# Editing a nanobody against a Clostridium single-stranded DNA-binding protein

The target, a single-stranded DNA-binding protein from Clostridium (possibly one domain of it): MNSILPQAVNLLSYINSGETFIIKDLFPKIIWDKLSYTEKRTLESAFLKHINKKFDLRIKALNEIREGLKVYEKL

The starting binder, a 125-residue nanobody numbered sequentially: QVQLQESGGGTVQPGGSLKLSCSAAPEVASRISFMGWFRQAPGQEREFVAGIRLSSGRTYYADSVKGRFTISRDNAMNAVYLQMNSVKAEDTAVYYCAARVYRIFSTHPKVVAYWGQGTQVTVSS

Structure prediction before any mutation:
């Protein structure tokens, strides 16, 4: 489970300032579709914790939901 | 085995128009979320031109082509098109079809999973 989080985090450096996304956008479809509901919830929780600890990533959680997932913005 | 097939390149006069096409092989089409175009002039890095998110049809353009180029898709053909209008000399380049497995928008070449072979566009009198 946590082995795929670092790959998703590495993509953050390629996102332009002002772009919004949900965590699903950081995974290939074939990988995301194989995750269980519980695994998706765990992954989103881990991602949120990671960006809150690493301010140099410059990711802000927004008060929006898209496709059932929290929306983030690259600053 | 060809993963992305471009066509439509050629020579065009300044101010003229040209339409590029790119189709994805079925195995590629099932994996990708985003298609678009980059271009490269000699001695330059590949630069983003235009892209389209395949699920929504949302389009993105480099500032240098906004208002002149239009990207569109044909869902049935797994294809995208780049309509190039009001072309300028600086549009001369090899144009590469590009496809990404991630839904995230980025202009960076490193997020591209599949590249076409490239098609030359030359803007000259």
């Amino acid at each position: 489970m946590n082995s795929i989080l670092p790959q998703a985090v590495n993509l953050l450096s390629y996102i332009n300032s002002g772009e919004t996304f949900i965590i699903k956008d950081l995974f290939p479809k074939i990988i995301w579709d194989k995750l269980s509901y519980t695994e998706k919830r765990t992954l989103e929780s881990a991602f949120l914790k990671h960006i809150n600890k690493k301010f140099d990533l410059r990711i802000k959680a927004l008060n929006e939901i898209r496709e059932g997932l929290k929306v983030y913005e690259k600053l | 085995q060809v993963q992305l097939q471009e066509s439509g390149g050629g020579t065009v006069q300044p101010g003229g128009s040209l339409k590029l096409s790119c189709s994805a092989a079925p195995e590629v089409a099932s994996r990708i979320s985003f298609m678009g175009w980059f271009r490269q002039a000699p001695g330059q890095e590949r630069e983003f031109v235009a892209g389209i998110r395949l699920s929504s049809g949302r389009t993105y353009y480099a500032d240098s082509v906004k208002g002149r180029f239009t990207i569109s898709r044909d869902n049935a053909m797994n294809a995208v098109y780049l309509q190039m209008n009001s072309v300028k000399a600086e549009d001369t380049a090899v144009y590469y079809c590009a496809a990404r497995v991630y839904r995230i928008f980025s202009t960076h070449p490193k997020v591209v999973a599949y590249w076409g072979q490239g098609t030359q566009v030359t803007v000259s009198s």

The site combines the target's helical Leu11, Tyr14, Asp25 and Leu26 with loop residues Ile15, Phe27 and Pro28 and strand residues Glu19 and Phe21. The nanobody meets it with CDR3, its third binding loop. Edits, and all residues numbered 100 or above, belong to the binder.

Every structure and binding effect here is computed, not measured. Each mutant is built on and compared with the baseline, the best design so far.

1. Met35→Ile + Arg103→Asp makes predicted binding much weaker, and the model cannot place the binder reliably. Met35, in CDR1, has no steady contact, but Arg103 forms salt bridges with the target's Asp25 and Glu67. Aspartate would turn that attraction into repulsion, though either edit could be responsible.

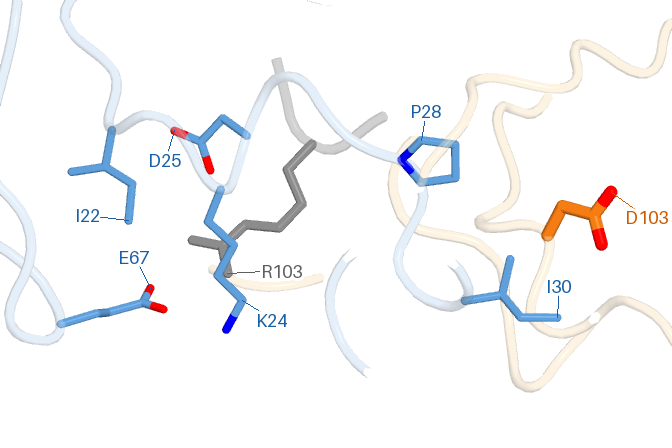
Arg103→Asp, overlaid on the baseline pose near the target's Lys24, Asp25 and Glu67, with the old side chain gray, the new one orange and target residues blue. Dashes in these pictures mark polar contacts in a single prediction; the text goes by what most predictions agree on, which may be fewer bonds.

2. With Tyr102→Arg + Arg103→Asp, the binder is expected to bind far less avidly. No dependable pose emerges. The pair removes both the salt bridges and an aromatic ring that rests against the target's Leu11, Leu26, Phe27 and Pro28.

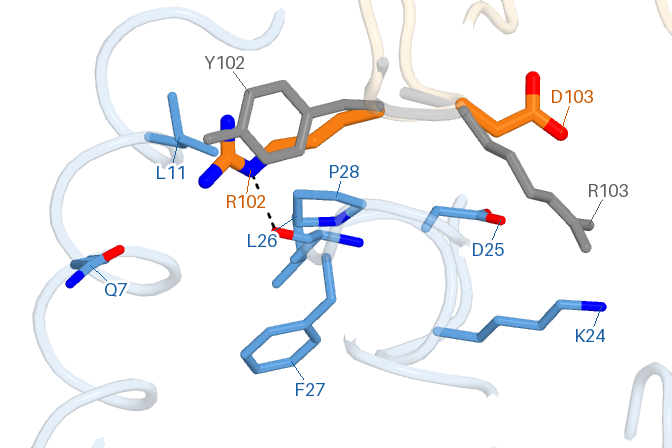
Tyr102→Arg + Arg103→Asp beside the target's Leu11, Asp25, Leu26 and Phe27.

3. Let's talk about Tyr102→Lys + Ile104→Arg + Ser106→Phe. It badly hurts predicted binding and leaves the pose uncertain. Ile104 sits against the target's Ile15, Phe21 and Leu26, a greasy patch that probably suits a charge poorly. Tyr102's ring also goes, and bulky phenylalanine replaces a serine that hydrogen-bonds to the target's Tyr14 backbone.

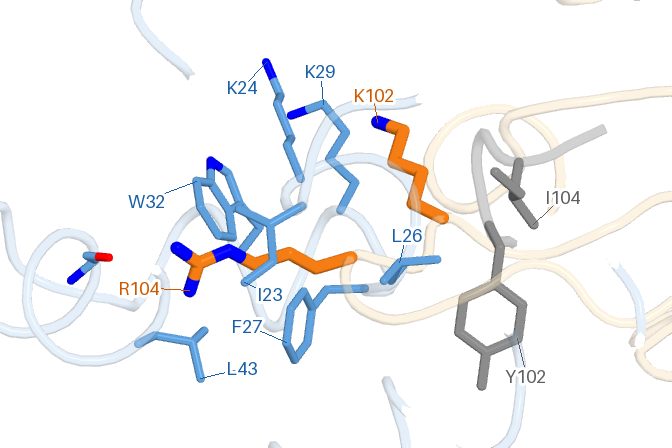
Ile104→Arg and Tyr102→Lys, overlaid on the baseline pose near the target's Lys24, Leu26 and Phe27.

4. Tyr102→Asn + Phe105→Trp probably impairs binding severely, as the model finds no convincing complex. Small, polar asparagine may cover little of the hydrophobic surface under Tyr102, while tryptophan adds bulk where Phe105 touches only the target's Glu19.

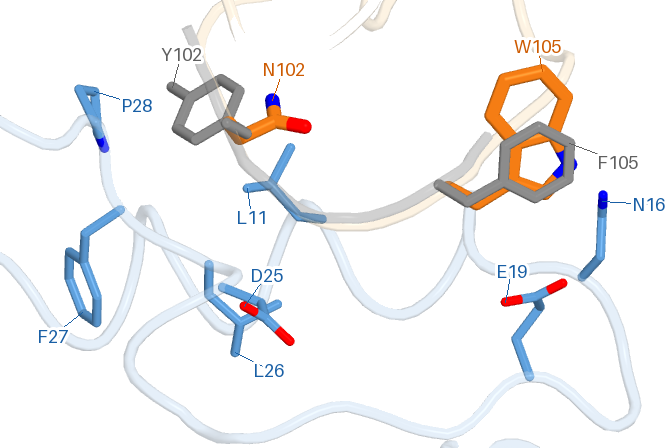
Tyr102→Asn + Phe105→Trp with the target's Leu11, Glu19, Leu26 and Phe27.

5. Computed for His108→Met + Lys110→Phe + Val111→Ile: much weaker binding, with no settled pose. All three original residues lean on the target's Tyr14. Greasier replacements can look attractive around an aromatic ring, but this set may disturb the fit. The original design remains the baseline.

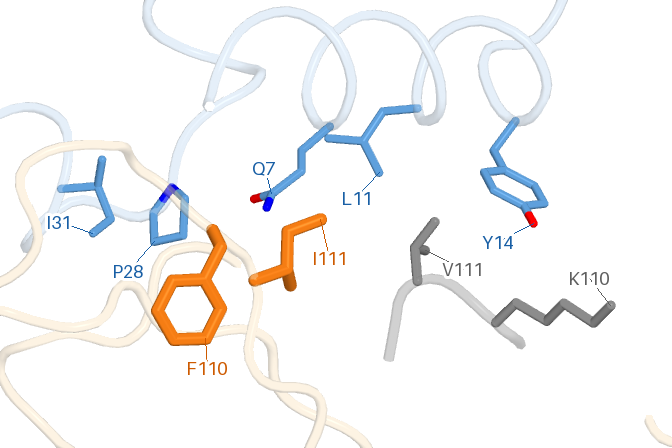
Val111→Ile and Lys110→Phe, overlaid on the baseline pose near the target's Leu11 and Tyr14.

6. The binder with Tyr102→Arg + Arg103→Asp + Phe105→Pro is predicted to outbind the baseline, and replaces it. Pro105 reaches the target's Ile15 and Phe21 as well as Glu19. Arg102 keeps tyrosine's four packing partners and adds a hydrogen bond to the target's Leu26 backbone. Ile104 trades packing on the target's Asp25 for Leu11, while Asp103 gives up the salt bridges and sits near Asp25's like charge.

Only the proline separates this from mutant 2, so it makes the difference in this background. Its ring restricts the backbone and may hold the loop in a shape that fits.

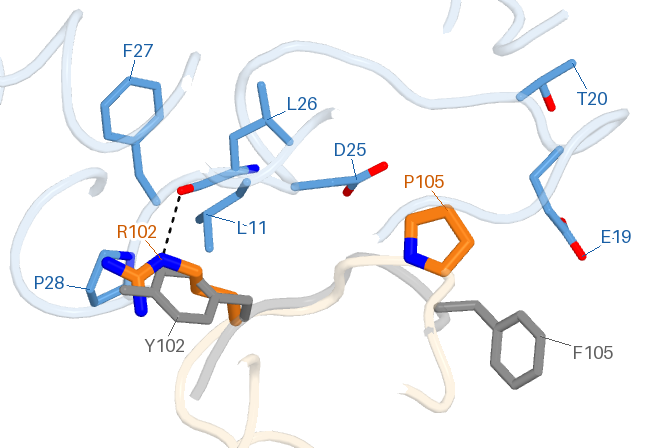
Tyr102→Arg and Phe105→Pro with the target's Leu11, Glu19, Leu26 and Phe27.

7. Val101→Met + Ser106→Arg makes predicted binding far weaker, and the pose becomes unreliable. Val101 lies against the target's Pro28 and shares a backbone hydrogen bond with its Lys29, while Ser106 bonds to Tyr14. Both replacements are longer and may crowd these close approaches.

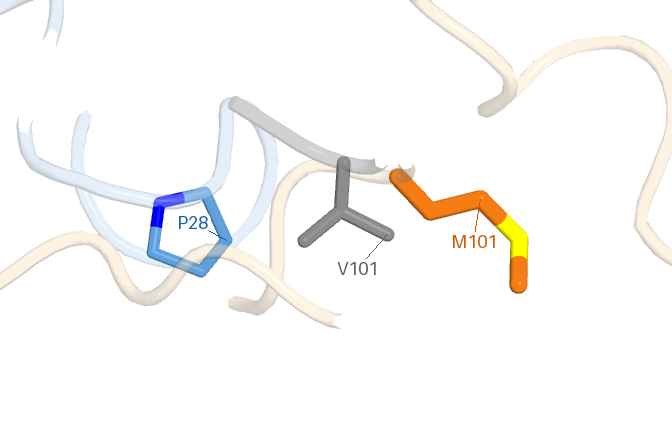
Val101→Met, overlaid on the baseline pose beside the target's Pro28.

8. With Pro105→Ile + His108→Asn, the modelled binder holds the target much less avidly. Asn108 still touches the target's Tyr14, but Ile105 leaves Ile15 and Phe21, and the pose shifts. Ile104 loses its backbone hydrogen bond to the target's Asp25. A new backbone bond from Ile105 to Asn16 and a salt bridge from the binder's Arg58 to the target's Glu19 apparently cannot compensate.

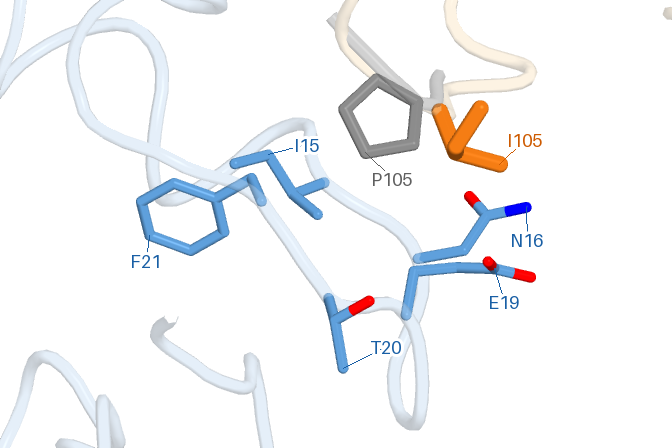
Pro105→Ile among the target's Ile15, Asn16, Glu19 and Phe21.

9. Let's talk about Phe34→Arg + Arg53→Ser. It helps predicted binding and becomes the baseline. Neither position, in CDR1 and CDR2 respectively, touches the target steadily before or after, so contacts do not explain the gain. An indirect effect on how CDR3 sits is possible.

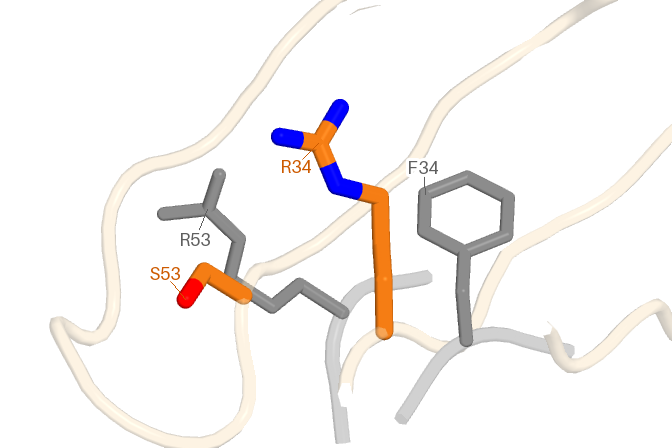
Arg53→Ser + Phe34→Arg, with no target residue close enough to draw.

10. Ala29→Val + Arg100→Gly improves computed binding and is carried forward too. Again, neither the old nor the new residues make steady contact. Glycine just before Val101 might let CDR3 settle more easily, but that is a guess, and the CDR1 valine could matter as much.

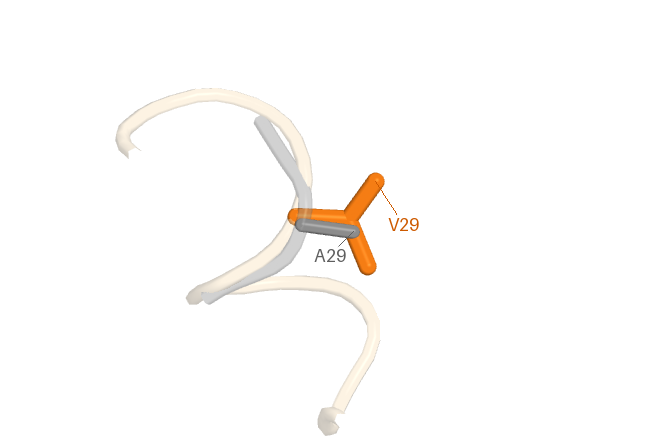
The binder's Ala29→Val, with no target residue near enough to show.

11. Computed for Ser30→Glu + Pro105→Thr: far weaker binding, without a trustworthy pose. The binder's Ser30, in CDR1, only grazes the target's Lys29. Glutamate could in principle pair with that lysine, but threonine removes the rigid ring lying on the target's Ile15, Glu19 and Phe21, the likelier cause.

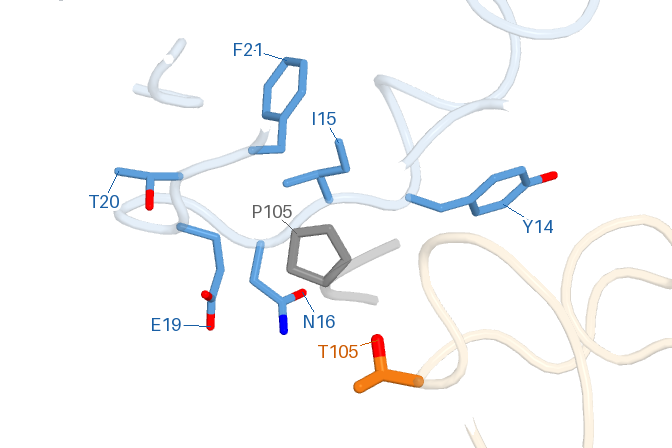
Pro105→Thr, overlaid on the baseline pose near the target's Ile15, Glu19 and Phe21.

12. The binder with Val101→Ile + Arg102→Tyr is predicted to underperform the baseline. Ile101 keeps valine's contacts, and Tyr102 covers the same patch as arginine but lacks the hydrogen bond to the target's Leu26. The backbone bond to the target's Asp25 moves from Ile104 to Asp103, and Pro105 loses Phe21, suggesting that the loop has slipped.

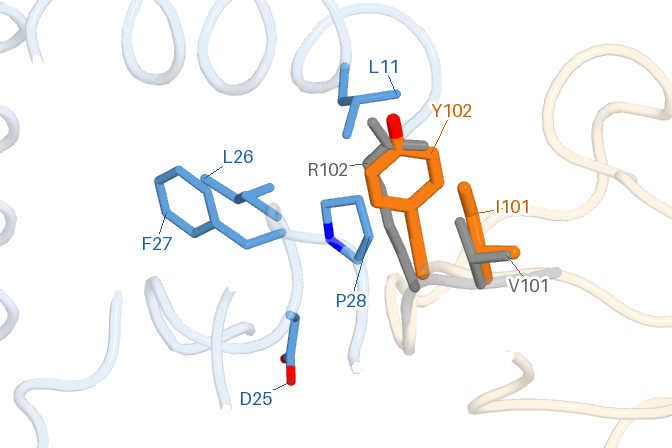
Arg102→Tyr + Val101→Ile against the target's Leu11, Leu26, Phe27 and Pro28.

13. Ile104→Leu + Pro105→Phe makes predicted binding weaker. Leu104 keeps the target's Ile15 and touches Asp25, but loses Leu11, Leu26 and the backbone bond. Phe105 meets only Glu19. Both replacements are hydrophobic, so shape seems to count for more than greasiness here.

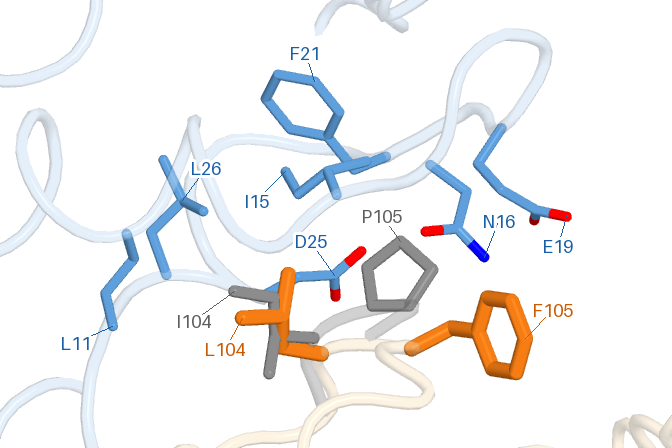
Ile104→Leu + Pro105→Phe with the target's Leu11, Ile15, Glu19, Phe21 and Leu26.

14. With Ile104→Leu + Pro105→Lys + Val111→Gly, the binder is expected to bind far less avidly, and no firm pose remains. Lysine might have paired with the target's Glu19, but it cannot constrain the loop as proline does, and glycine removes a side chain from the target's Tyr14. Either could explain a steeper drop than in mutant 13, which shares the leucine.

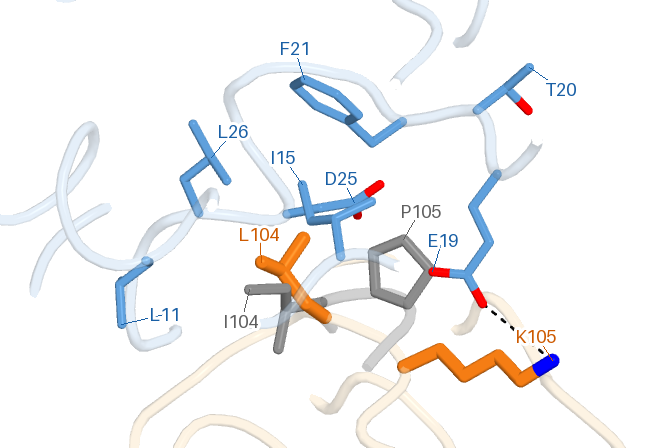
Ile104→Leu and Pro105→Lys near the target's Ile15, Glu19, Phe21 and Leu26.

15. Let's talk about Arg102→Leu + Ser106→Thr. It hurts modelled binding greatly. Thr106 preserves serine's contacts with the target's Tyr14, but Leu102 loses both packing and hydrogen bonding with Leu26. Ile104 lets go of the target's Leu11 and Ile15, and its Asp25 backbone bond passes to Asp103. Leucine, shorter and with no side-chain donor, is the likelier cause.

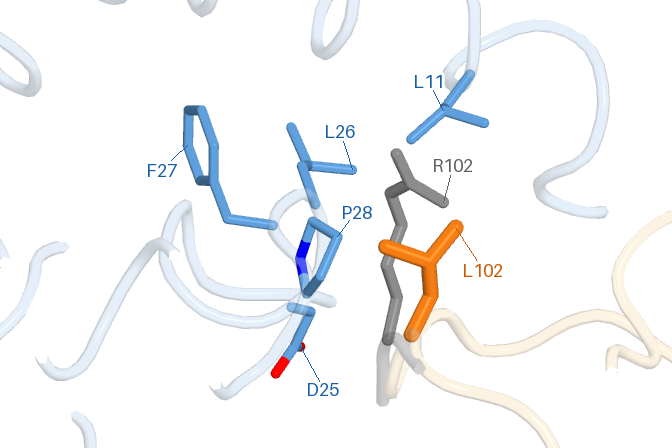
Arg102→Leu beside the target's Leu11, Leu26, Phe27 and Pro28.

16. Arg102→Trp + Thr107→Asn probably impairs binding. Trp102 keeps arginine's packing and its bond to the target's Leu26, but Asn107 merely brushes Asn16, where threonine makes a hydrogen bond. Pro105 gains a backbone bond to that Asn16 and loses Phe21, and the Asp25 bond again moves from Ile104 to Asp103. Keeping the contacts at 102 does not guarantee that the rest of the loop stays put.

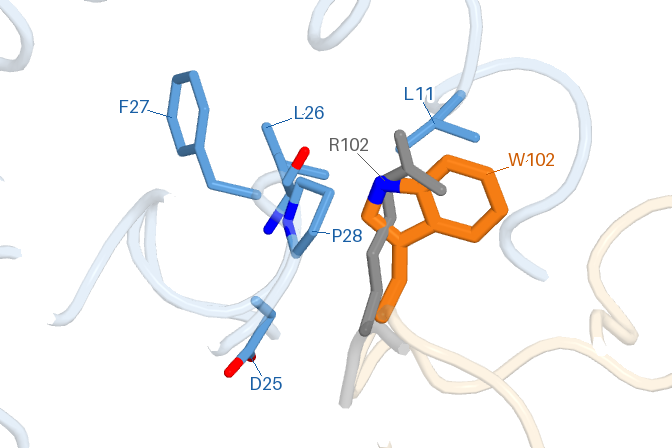
Arg102→Trp against the target's Leu11, Leu26, Phe27 and Pro28.

The best design is mutant 10, predicted to bind far better than the start and with a confidently modelled interface. It carries Ala29→Val + Phe34→Arg + Arg53→Ser + Arg100→Gly + Tyr102→Arg + Arg103→Asp + Phe105→Pro.

Its sequence: QVQLQESGGGTVQPGGSLKLSCSAAPEVVSRISRMGWFRQAPGQEREFVAGISLSSGRTYYADSVKGRFTISRDNAMNAVYLQMNSVKAEDTAVYYCAAGVRDIPSTHPKVVAYWGQGTQVTVSS

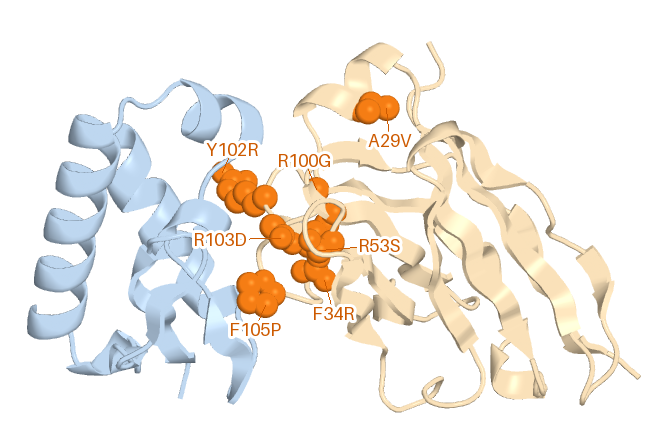
The whole final complex, with the target pale blue, the binder pale orange and side chains that differ from the start as orange spheres.

So what does this target want? The predictions favor a closely fitted CDR3, with valine at 101 on the target's Pro28 and arginine at 102, long enough to lie across Leu11, Leu26, Phe27 and Pro28 while bonding to the Leu26 backbone. They favor isoleucine at 104, backbone-bonded to the target's Asp25, and proline at 105 against Ile15, Glu19 and Phe21. The small, polar Ser106 and Thr107 bond to the target's Tyr14 and Asn16, while His108, Lys110 and Val111 pack around Tyr14. Salt bridges at 103 appear dispensable with Arg102 and Pro105 in place, and positions away from the interface are worth exploring.

The predictions disfavor replacing Pro105, short side chains at 102, charge at 104, bulk at 106, wholesale changes around the target's Tyr14, and edits that cost Ile104 its backbone bond. Because the edits came in groups, these preferences are inferences, and only Pro105 is isolated by a direct comparison.